# Mutating a nanobody against RbfA

The target is the 30S ribosome-binding factor RbfA from Actinomycetota, a protein that helps the small ribosomal subunit mature. The site comprises a highly charged helix near its N-terminus, the end of a later helix, and the loop that follows. All structures and binding effects here come from computer prediction, with none measured at the bench.

Target sequence: MASSRMRRVDEAIREVAADTITKQIKDPRVGFVTVTDVQTTPDLSSARVHVSIFAAPSGPDECLEALNSAHGVVQRELARQLRMKRTPTVEFVIDTTPATAARLEEILEQVDLLDEADPE

Starting nanobody: QVQLVESGGGSVQAGGSLRLSCAASGNTDRIYAMGWFRQAPGKEREGVAALDLLSDSTYYADSVKGRFTVSLDNAKNTVYLQMNSLKPEDTALYYCAASNMIIKDGFLSPSKYNYWGQGTQVTVSA

This is the structural model for those sequences.
Amino acid sequence: MASSRMRRVDEAIREVAADTITKQIKDPRVGFVTVTDVQTTPDLSSARVHVSIFAAPSGPDECLEALNSAHGVVQRELARQLRMKRTPTVEFVIDTTPATAARLEEILEQVDLLDEADPE
Amino acid sequence: QVQLVESGGGSVQAGGSLRLSCAASGNTDRIYAMGWFRQAPGKEREGVAALDLLSDSTYYADSVKGRFTVSLDNAKNTVYLQMNSLKPEDTALYYCAASNMIIKDGFLSPSKYNYWGQGTQVTVSA
Repeated sequence: MASSRMRRVDEAIREVAADTITKQIKDPRVGFVTVTDVQTTPDLSSARVHVSIFAAPSGPDECLEALNSAHGVVQRELARQLRMKRTPTVEFVIDTTPATAARLEEILEQVDLLDEADPE
Repeated sequence: QVQLVESGGGSVQAGGSLRLSCAASGNTDRIYAMGWFRQAPGKEREGVAALDLLSDSTYYADSVKGRFTVSLDNAKNTVYLQMNSLKPEDTALYYCAASNMIIKDGFLSPSKYNYWGQGTQVTVSA
């Protein structure tokens, strides 16, 4: 459940992570990365950082691997800048929201074709 | 855009109490600190109390420690300043302030705050 405080924590982590990726992660596999969402546990033990990856030279999976191998850099900056009671462990995941929506739409179309038509 | 509206000011005799309120509205998800500042006639604006909205840490000027308490009601996006054992030297215009900057040090420094209310007068008579 996202409280007002947790929304602020998520936004602060988003800002620090985005800046750190841009300024401090120099791995050549990293393309254009946008942090789209952060979900931090209320006890501050972990933060899942969702990213959209564009124009990655070796593809989005290699970019994601590079980001996750550098999670310590991001965690150090979080500790340095935010002064929270705990520094969460950071995991980067690819934002699948647009892909998930498209996949659900395809599934619904398949059901309509096989079982019944739903005129819209 | 963030708007801050203070209330709760007034006149009270020394030893009395007042509770100031500051309601924040607008895009408040990027507000990482809120604080109370005061300015007496002929003096510079000074920090009174502040709340780090990321860590829940509180900060107080030495002159108000033990007498004033800052707190937050997340549901209402409202910060409060409970002022007890008021003294005539507490007489001032009190400002609510908010920061969209991540503050590391100097939570009572006015330069760290970029949104300000119009202020509410507190007058403490002897």

Numbering runs sequentially along each chain and follows no antibody scheme. Each round mutates the incumbent, the best design so far, and is judged against it.

## Round 1: Y32L + L54I

In the binder's CDR1, Y32 rests against target A12 and E15 and hydrogen-bonds to E15. In CDR2, L54 lies against target R8, V9 and A12. With both mutations, predicted binding falls steeply. The complex has no reliable placement, so new contacts cannot be read. Leucine lacks tyrosine's ring and hydroxyl, but either mutation could be responsible.

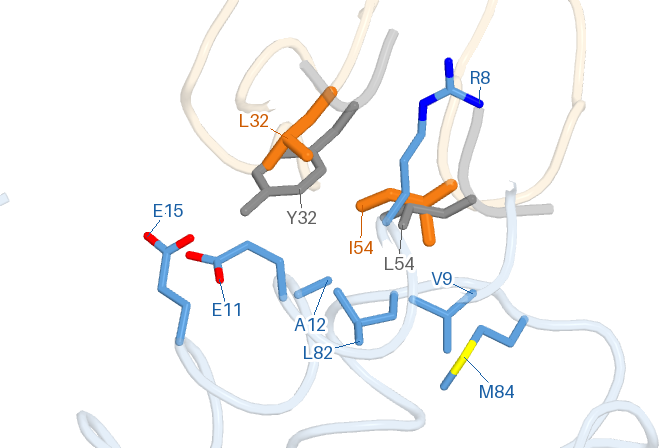
Y32L + L54I near target R8, A12 and E15, with old side chains gray, new ones orange and target residues blue. The close-ups each come from a single predicted structure, whose polar contacts are dashed; only those that persist from model to model count as bonds in the text.

## Round 2: R30D + Y32F

R30, in CDR1, forms salt bridges with target E11 and E15, while Y32 also holds E15. Predicted affinity for the pair is much worse, and the docking is uncertain. Aspartate would bring negative charge toward the glutamates, and phenylalanine cannot donate a hydrogen bond, so both are suspects.

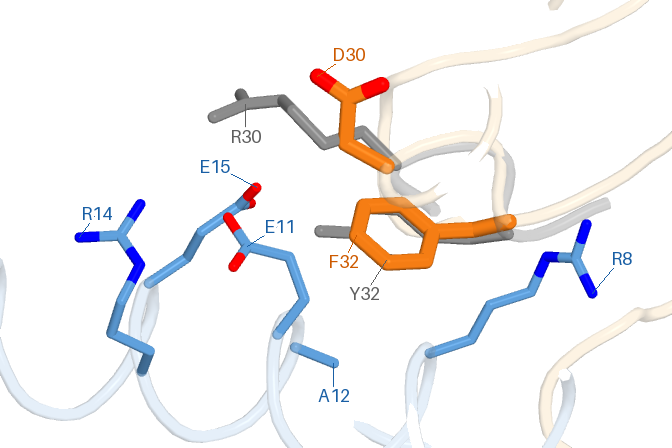
R30D + Y32F with target E11, R14 and E15.

## Round 3: Y32S

Y32, which covers target A12 and E15, now changes alone. Serine makes the modelled binder far less sticky, and no dependable pose emerges. A hydroxyl is evidently not enough, probably because so short a side chain cannot reach the helix.

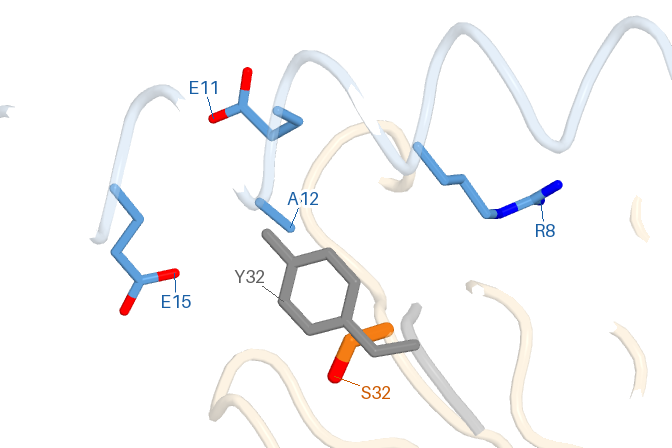
Y32S with target A12 and E15.

## Round 4: I31Y

CDR1's I31 hydrogen-bonds to target R8 through its backbone. Introducing tyrosine is predicted to lower binding, and leaves the pose in doubt. Tyrosine has the same backbone groups, so the contacts do not explain the loss.

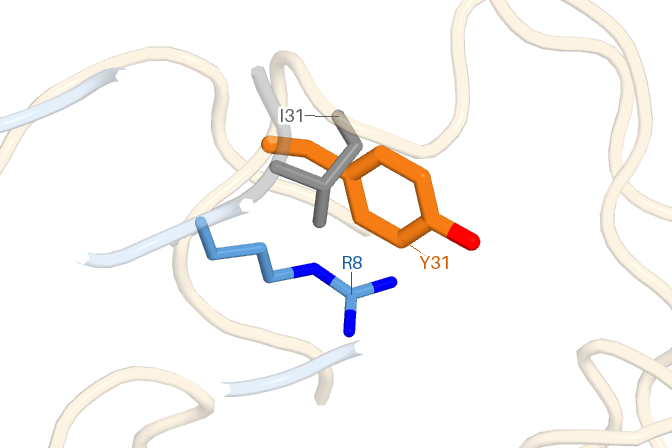
I31Y with target R8.

## Round 5: L54I + K104R

L54 touches target R8, V9 and A12. K104, in CDR3, leans on target Q81, makes a backbone hydrogen bond to R83 and sits near the like-charged R80. This variant is expected to bind more tightly and becomes the incumbent.

I54 keeps A12 and trades R8 and V9 for L82 and M84, while binder S55 gains contact with R83. R104 repeats the lysine's contacts. Isoleucine's fit among hydrophobic residues is a plausible cause, though the pair is not separated. The result also points suspicion at Y32L in round 1.

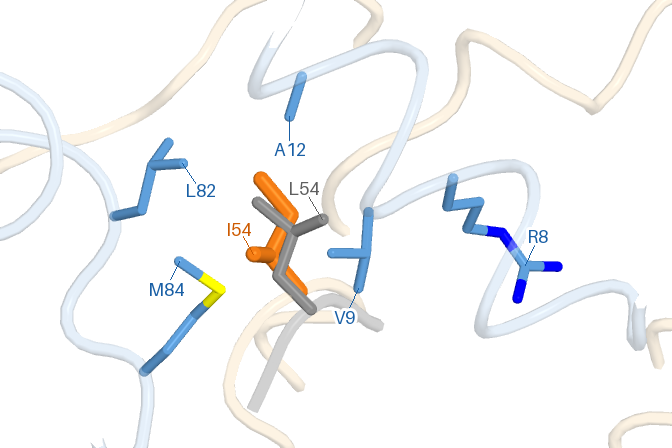
L54I with target V9, A12, L82 and M84.

## Round 6: S55W

S55, in CDR2, rests on target R83. In the model, tryptophan leaves the binder much worse at binding.

W55 reaches target R5, V9, L44 and M84 and hydrogen-bonds to the L82 backbone. However, binder I54 loses L82 and M84, and D29 stops packing against target R7. The bulky ring seems to displace its neighbor, a reminder that new contacts can cost better ones.

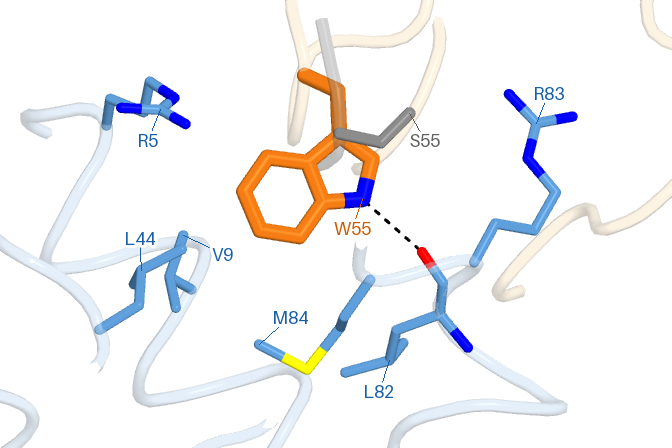
S55W with target R5, V9, L44 and M84.

## Round 7: R30Q

In the incumbent, R30 lies along target E11 and pairs with E15. With glutamine, computed binding drops sharply and the complex cannot be placed with confidence. Glutamine is polar but neutral, which suggests that the positive charge matters.

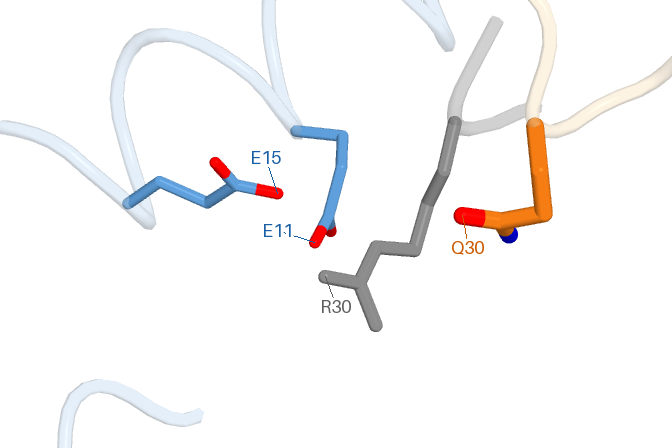
R30Q with target E11 and E15.

## Round 8: Y32R + S55K

Y32 contacts target A12 and E15, and S55 contacts R83. Predicted affinity is far worse, with no trustworthy pose. Arginine might pair with E15 but offers no aromatic ring, and lysine would put positive charge beside R83. Either could do the damage.

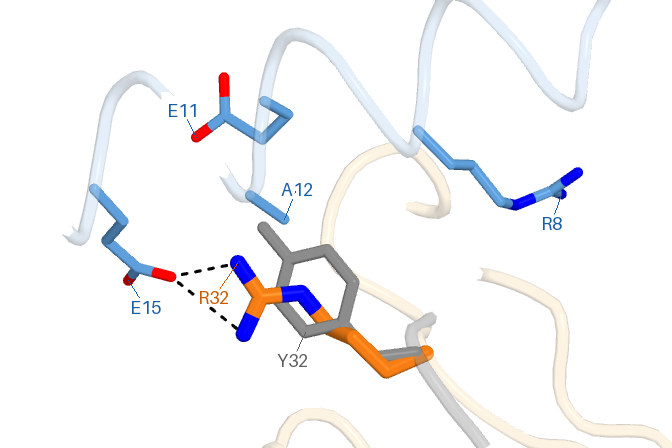
Y32R with target A12 and E15.

## Round 9: D52Y + R104Y

CDR2's D52 only grazes target L82. R104 sits on Q81, near R80, with its backbone bonded to R83. The tyrosines render the binder less sticky in the prediction.

Y52 contacts target L82 and R83 and bonds to the Q81 backbone. Y104 hydrogen-bonds to R80 and keeps the R83 bond. Yet binder I102 loses target L82, and D29 no longer packs against R7. The rings may crowd the interface, though neither can be singled out.

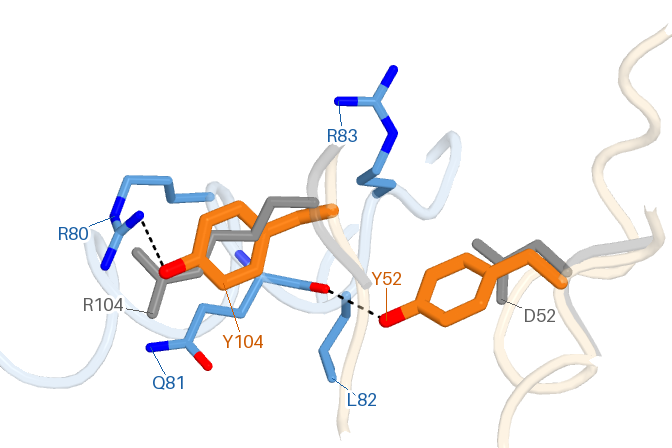
D52Y + R104Y with target R80, Q81, L82 and R83.

## Round 10: D105P

D105, in CDR3, just brushes target R83. Introducing proline should, by the model, leave binding about the same, so the incumbent stays. P105 makes no lasting contact, and binder R104 loses its backbone bond to R83. Position 105 appears peripheral, and that bond may not be essential.

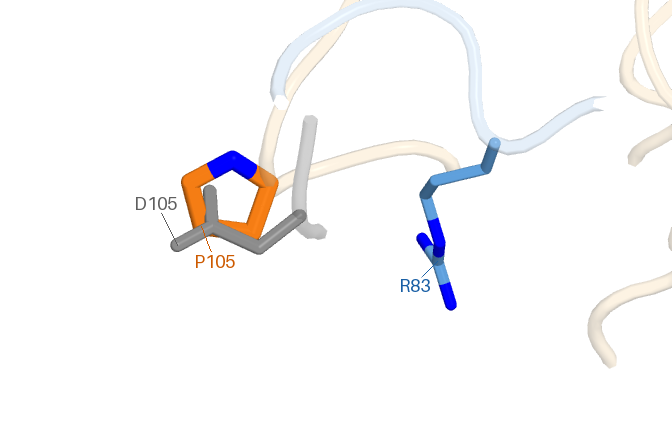
D105P with target R83.

## Round 11: T28L + S55V

CDR1's T28 scarcely meets target R8, while S55 rests on R83. This variant is predicted to bind less tightly than the incumbent.

L28 finds no steady partner, and binder I31 loses its bond to R8. V55 settles on target M84, while I54 loses both L82 and M84. As in round 6, a hydrophobic residue at 55 may compete with I54, although T28L could contribute too.

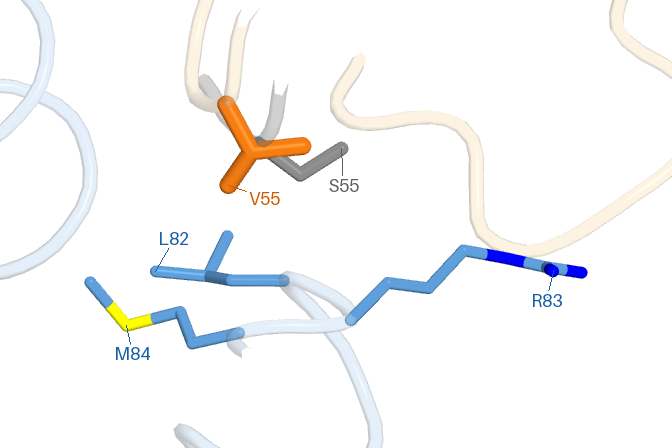
S55V with target L82, R83 and M84.

## Round 12: Y32R + S55W

The mutations replace Y32, on target A12 and E15, and S55, on R83. The modelled binder appears far worse at binding and has no convincing pose. S55W already does heavy damage alone, so this says little about arginine at 32.

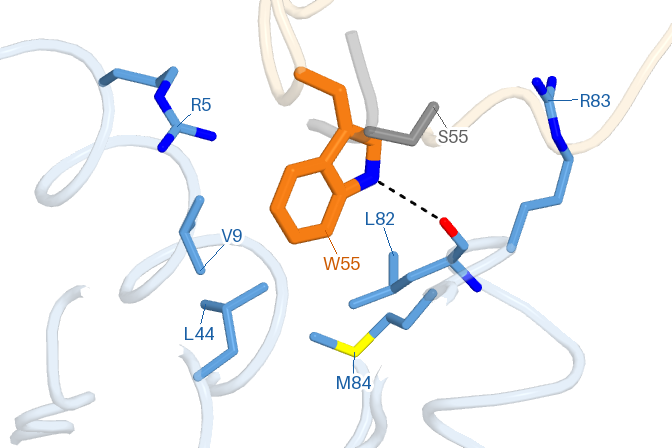
S55W with target R5, V9, L44 and M84.

## Round 13: Y32I + L53Q

Y32 holds target A12 and E15, and CDR2's L53 lies against R8. Predicted binding goes down a long way, and the placement is unreliable. Isoleucine removes the ring and hydrogen bond, while glutamine weakens a hydrophobic surface facing R8. Their effects cannot be separated.

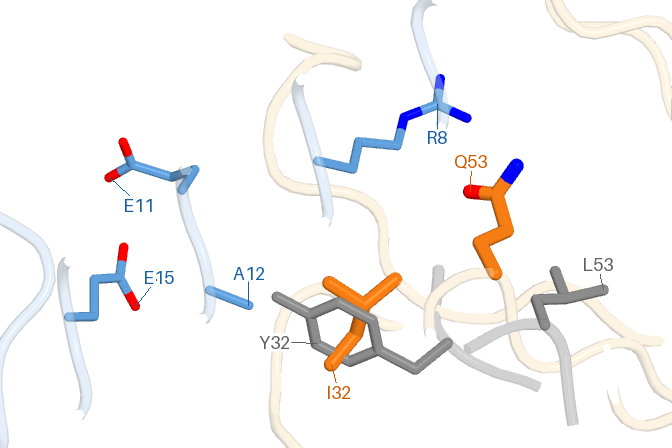
Y32I + L53Q with target R8, A12 and E15.

## Round 14: Y32W

Y32 again starts on target A12, hydrogen-bonded to E15. With tryptophan, predicted affinity improves, and the variant becomes the incumbent.

W32 spreads across target R8, E11, A12 and E15 and hydrogen-bonds to the R8 backbone. Binder I102 gains E15, though I31 loses its bond to R8. Alanine's small side chain likely leaves room for a broad ring. Of the residues tried here, only tyrosine and tryptophan combine an aromatic ring with a hydrogen-bond donor, which may explain the pattern.

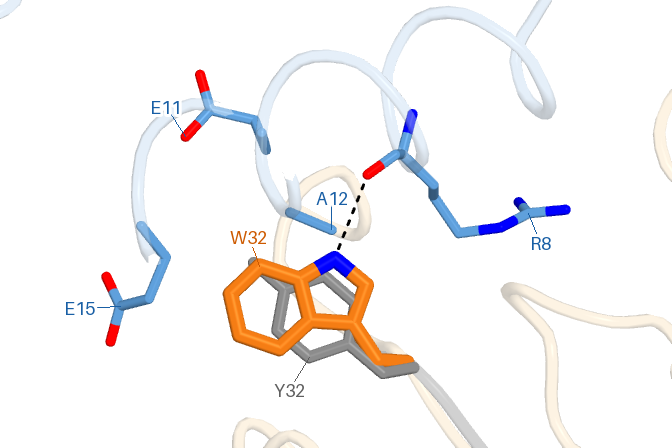
Y32W with target R8, E11, A12 and E15.

## Round 15: R30S

R30 now forms salt bridges with both target E11 and E15. Serine makes the binder far less sticky in the model. S30 hardly reaches E11, and the salt bridges vanish. Together with the glutamine and aspartate results, this implies a need for a long, positive side chain.

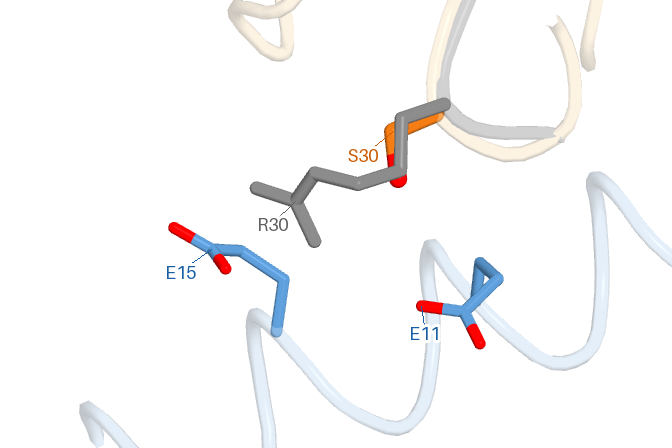
R30S with target E11 and E15.

## Round 16: S55N + R104I

S55 rests on target R83. R104 bonds to R83 through its backbone but holds its charge near R80. Introducing both mutations is predicted to raise binding, and the variant becomes the incumbent.

N55 stays on R83 and hydrogen-bonds to the backbone of L82 and R83, while I54 retains its hydrophobic partners. I104 lies against Q81 and keeps the backbone bond. The added hydrogen bonds and the relief of repulsion could both help, and neither mutation is tested alone.

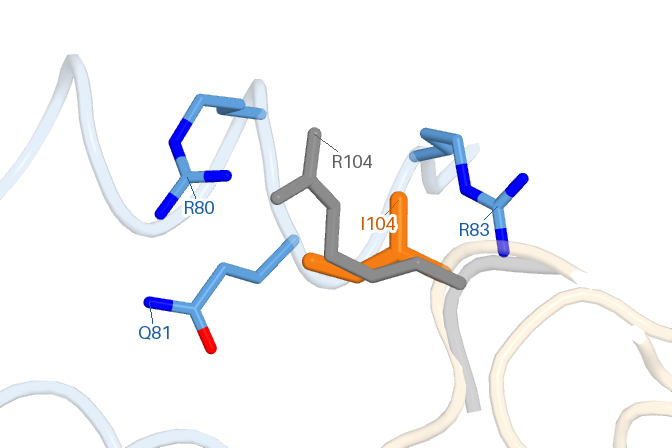
R104I with target R80, Q81 and R83.

## The resulting design

The best design carries Y32W + L54I + S55N + K104I relative to the start. It is predicted to bind far better, with a confidently modelled interface.

Final sequence: QVQLVESGGGSVQAGGSLRLSCAASGNTDRIWAMGWFRQAPGKEREGVAALDLINDSTYYADSVKGRFTVSLDNAKNTVYLQMNSLKPEDTALYYCAASNMIIIDGFLSPSKYNYWGQGTQVTVSA

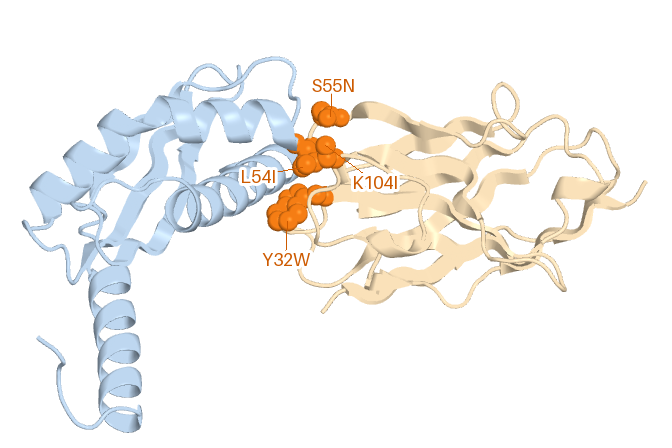
The whole final complex, with the target pale blue, the binder pale orange and side chains that differ from the start as orange spheres.

## What this target wants

On the N-terminal helix, the predictions favor arginine at binder position 30, facing target E11 and E15, and a large aromatic hydrogen-bond donor at 32, preferably tryptophan, over A12. Binder D29 and D56 pair with target R7 and R5, and L53 and framework N74 contact R8, though none of these is tested alone.

Around target L82 and M84, the predictions favor a compact hydrophobic residue at 54, with I102 also covering L82. The best design meets the loop with a small polar residue at 55, a salt bridge from D52 to R83, and backbone bonds from I103 and I104. An uncharged isoleucine at 104 suits the neighborhood of R80, although the evidence for 54, 55 and 104 comes from paired mutations.

The predictions argue against removing the charge at 30, losing the ring or donor at 32, placing tyrosine at 31, and adding bulky or hydrophobic side chains at 55 that could push I54 aside.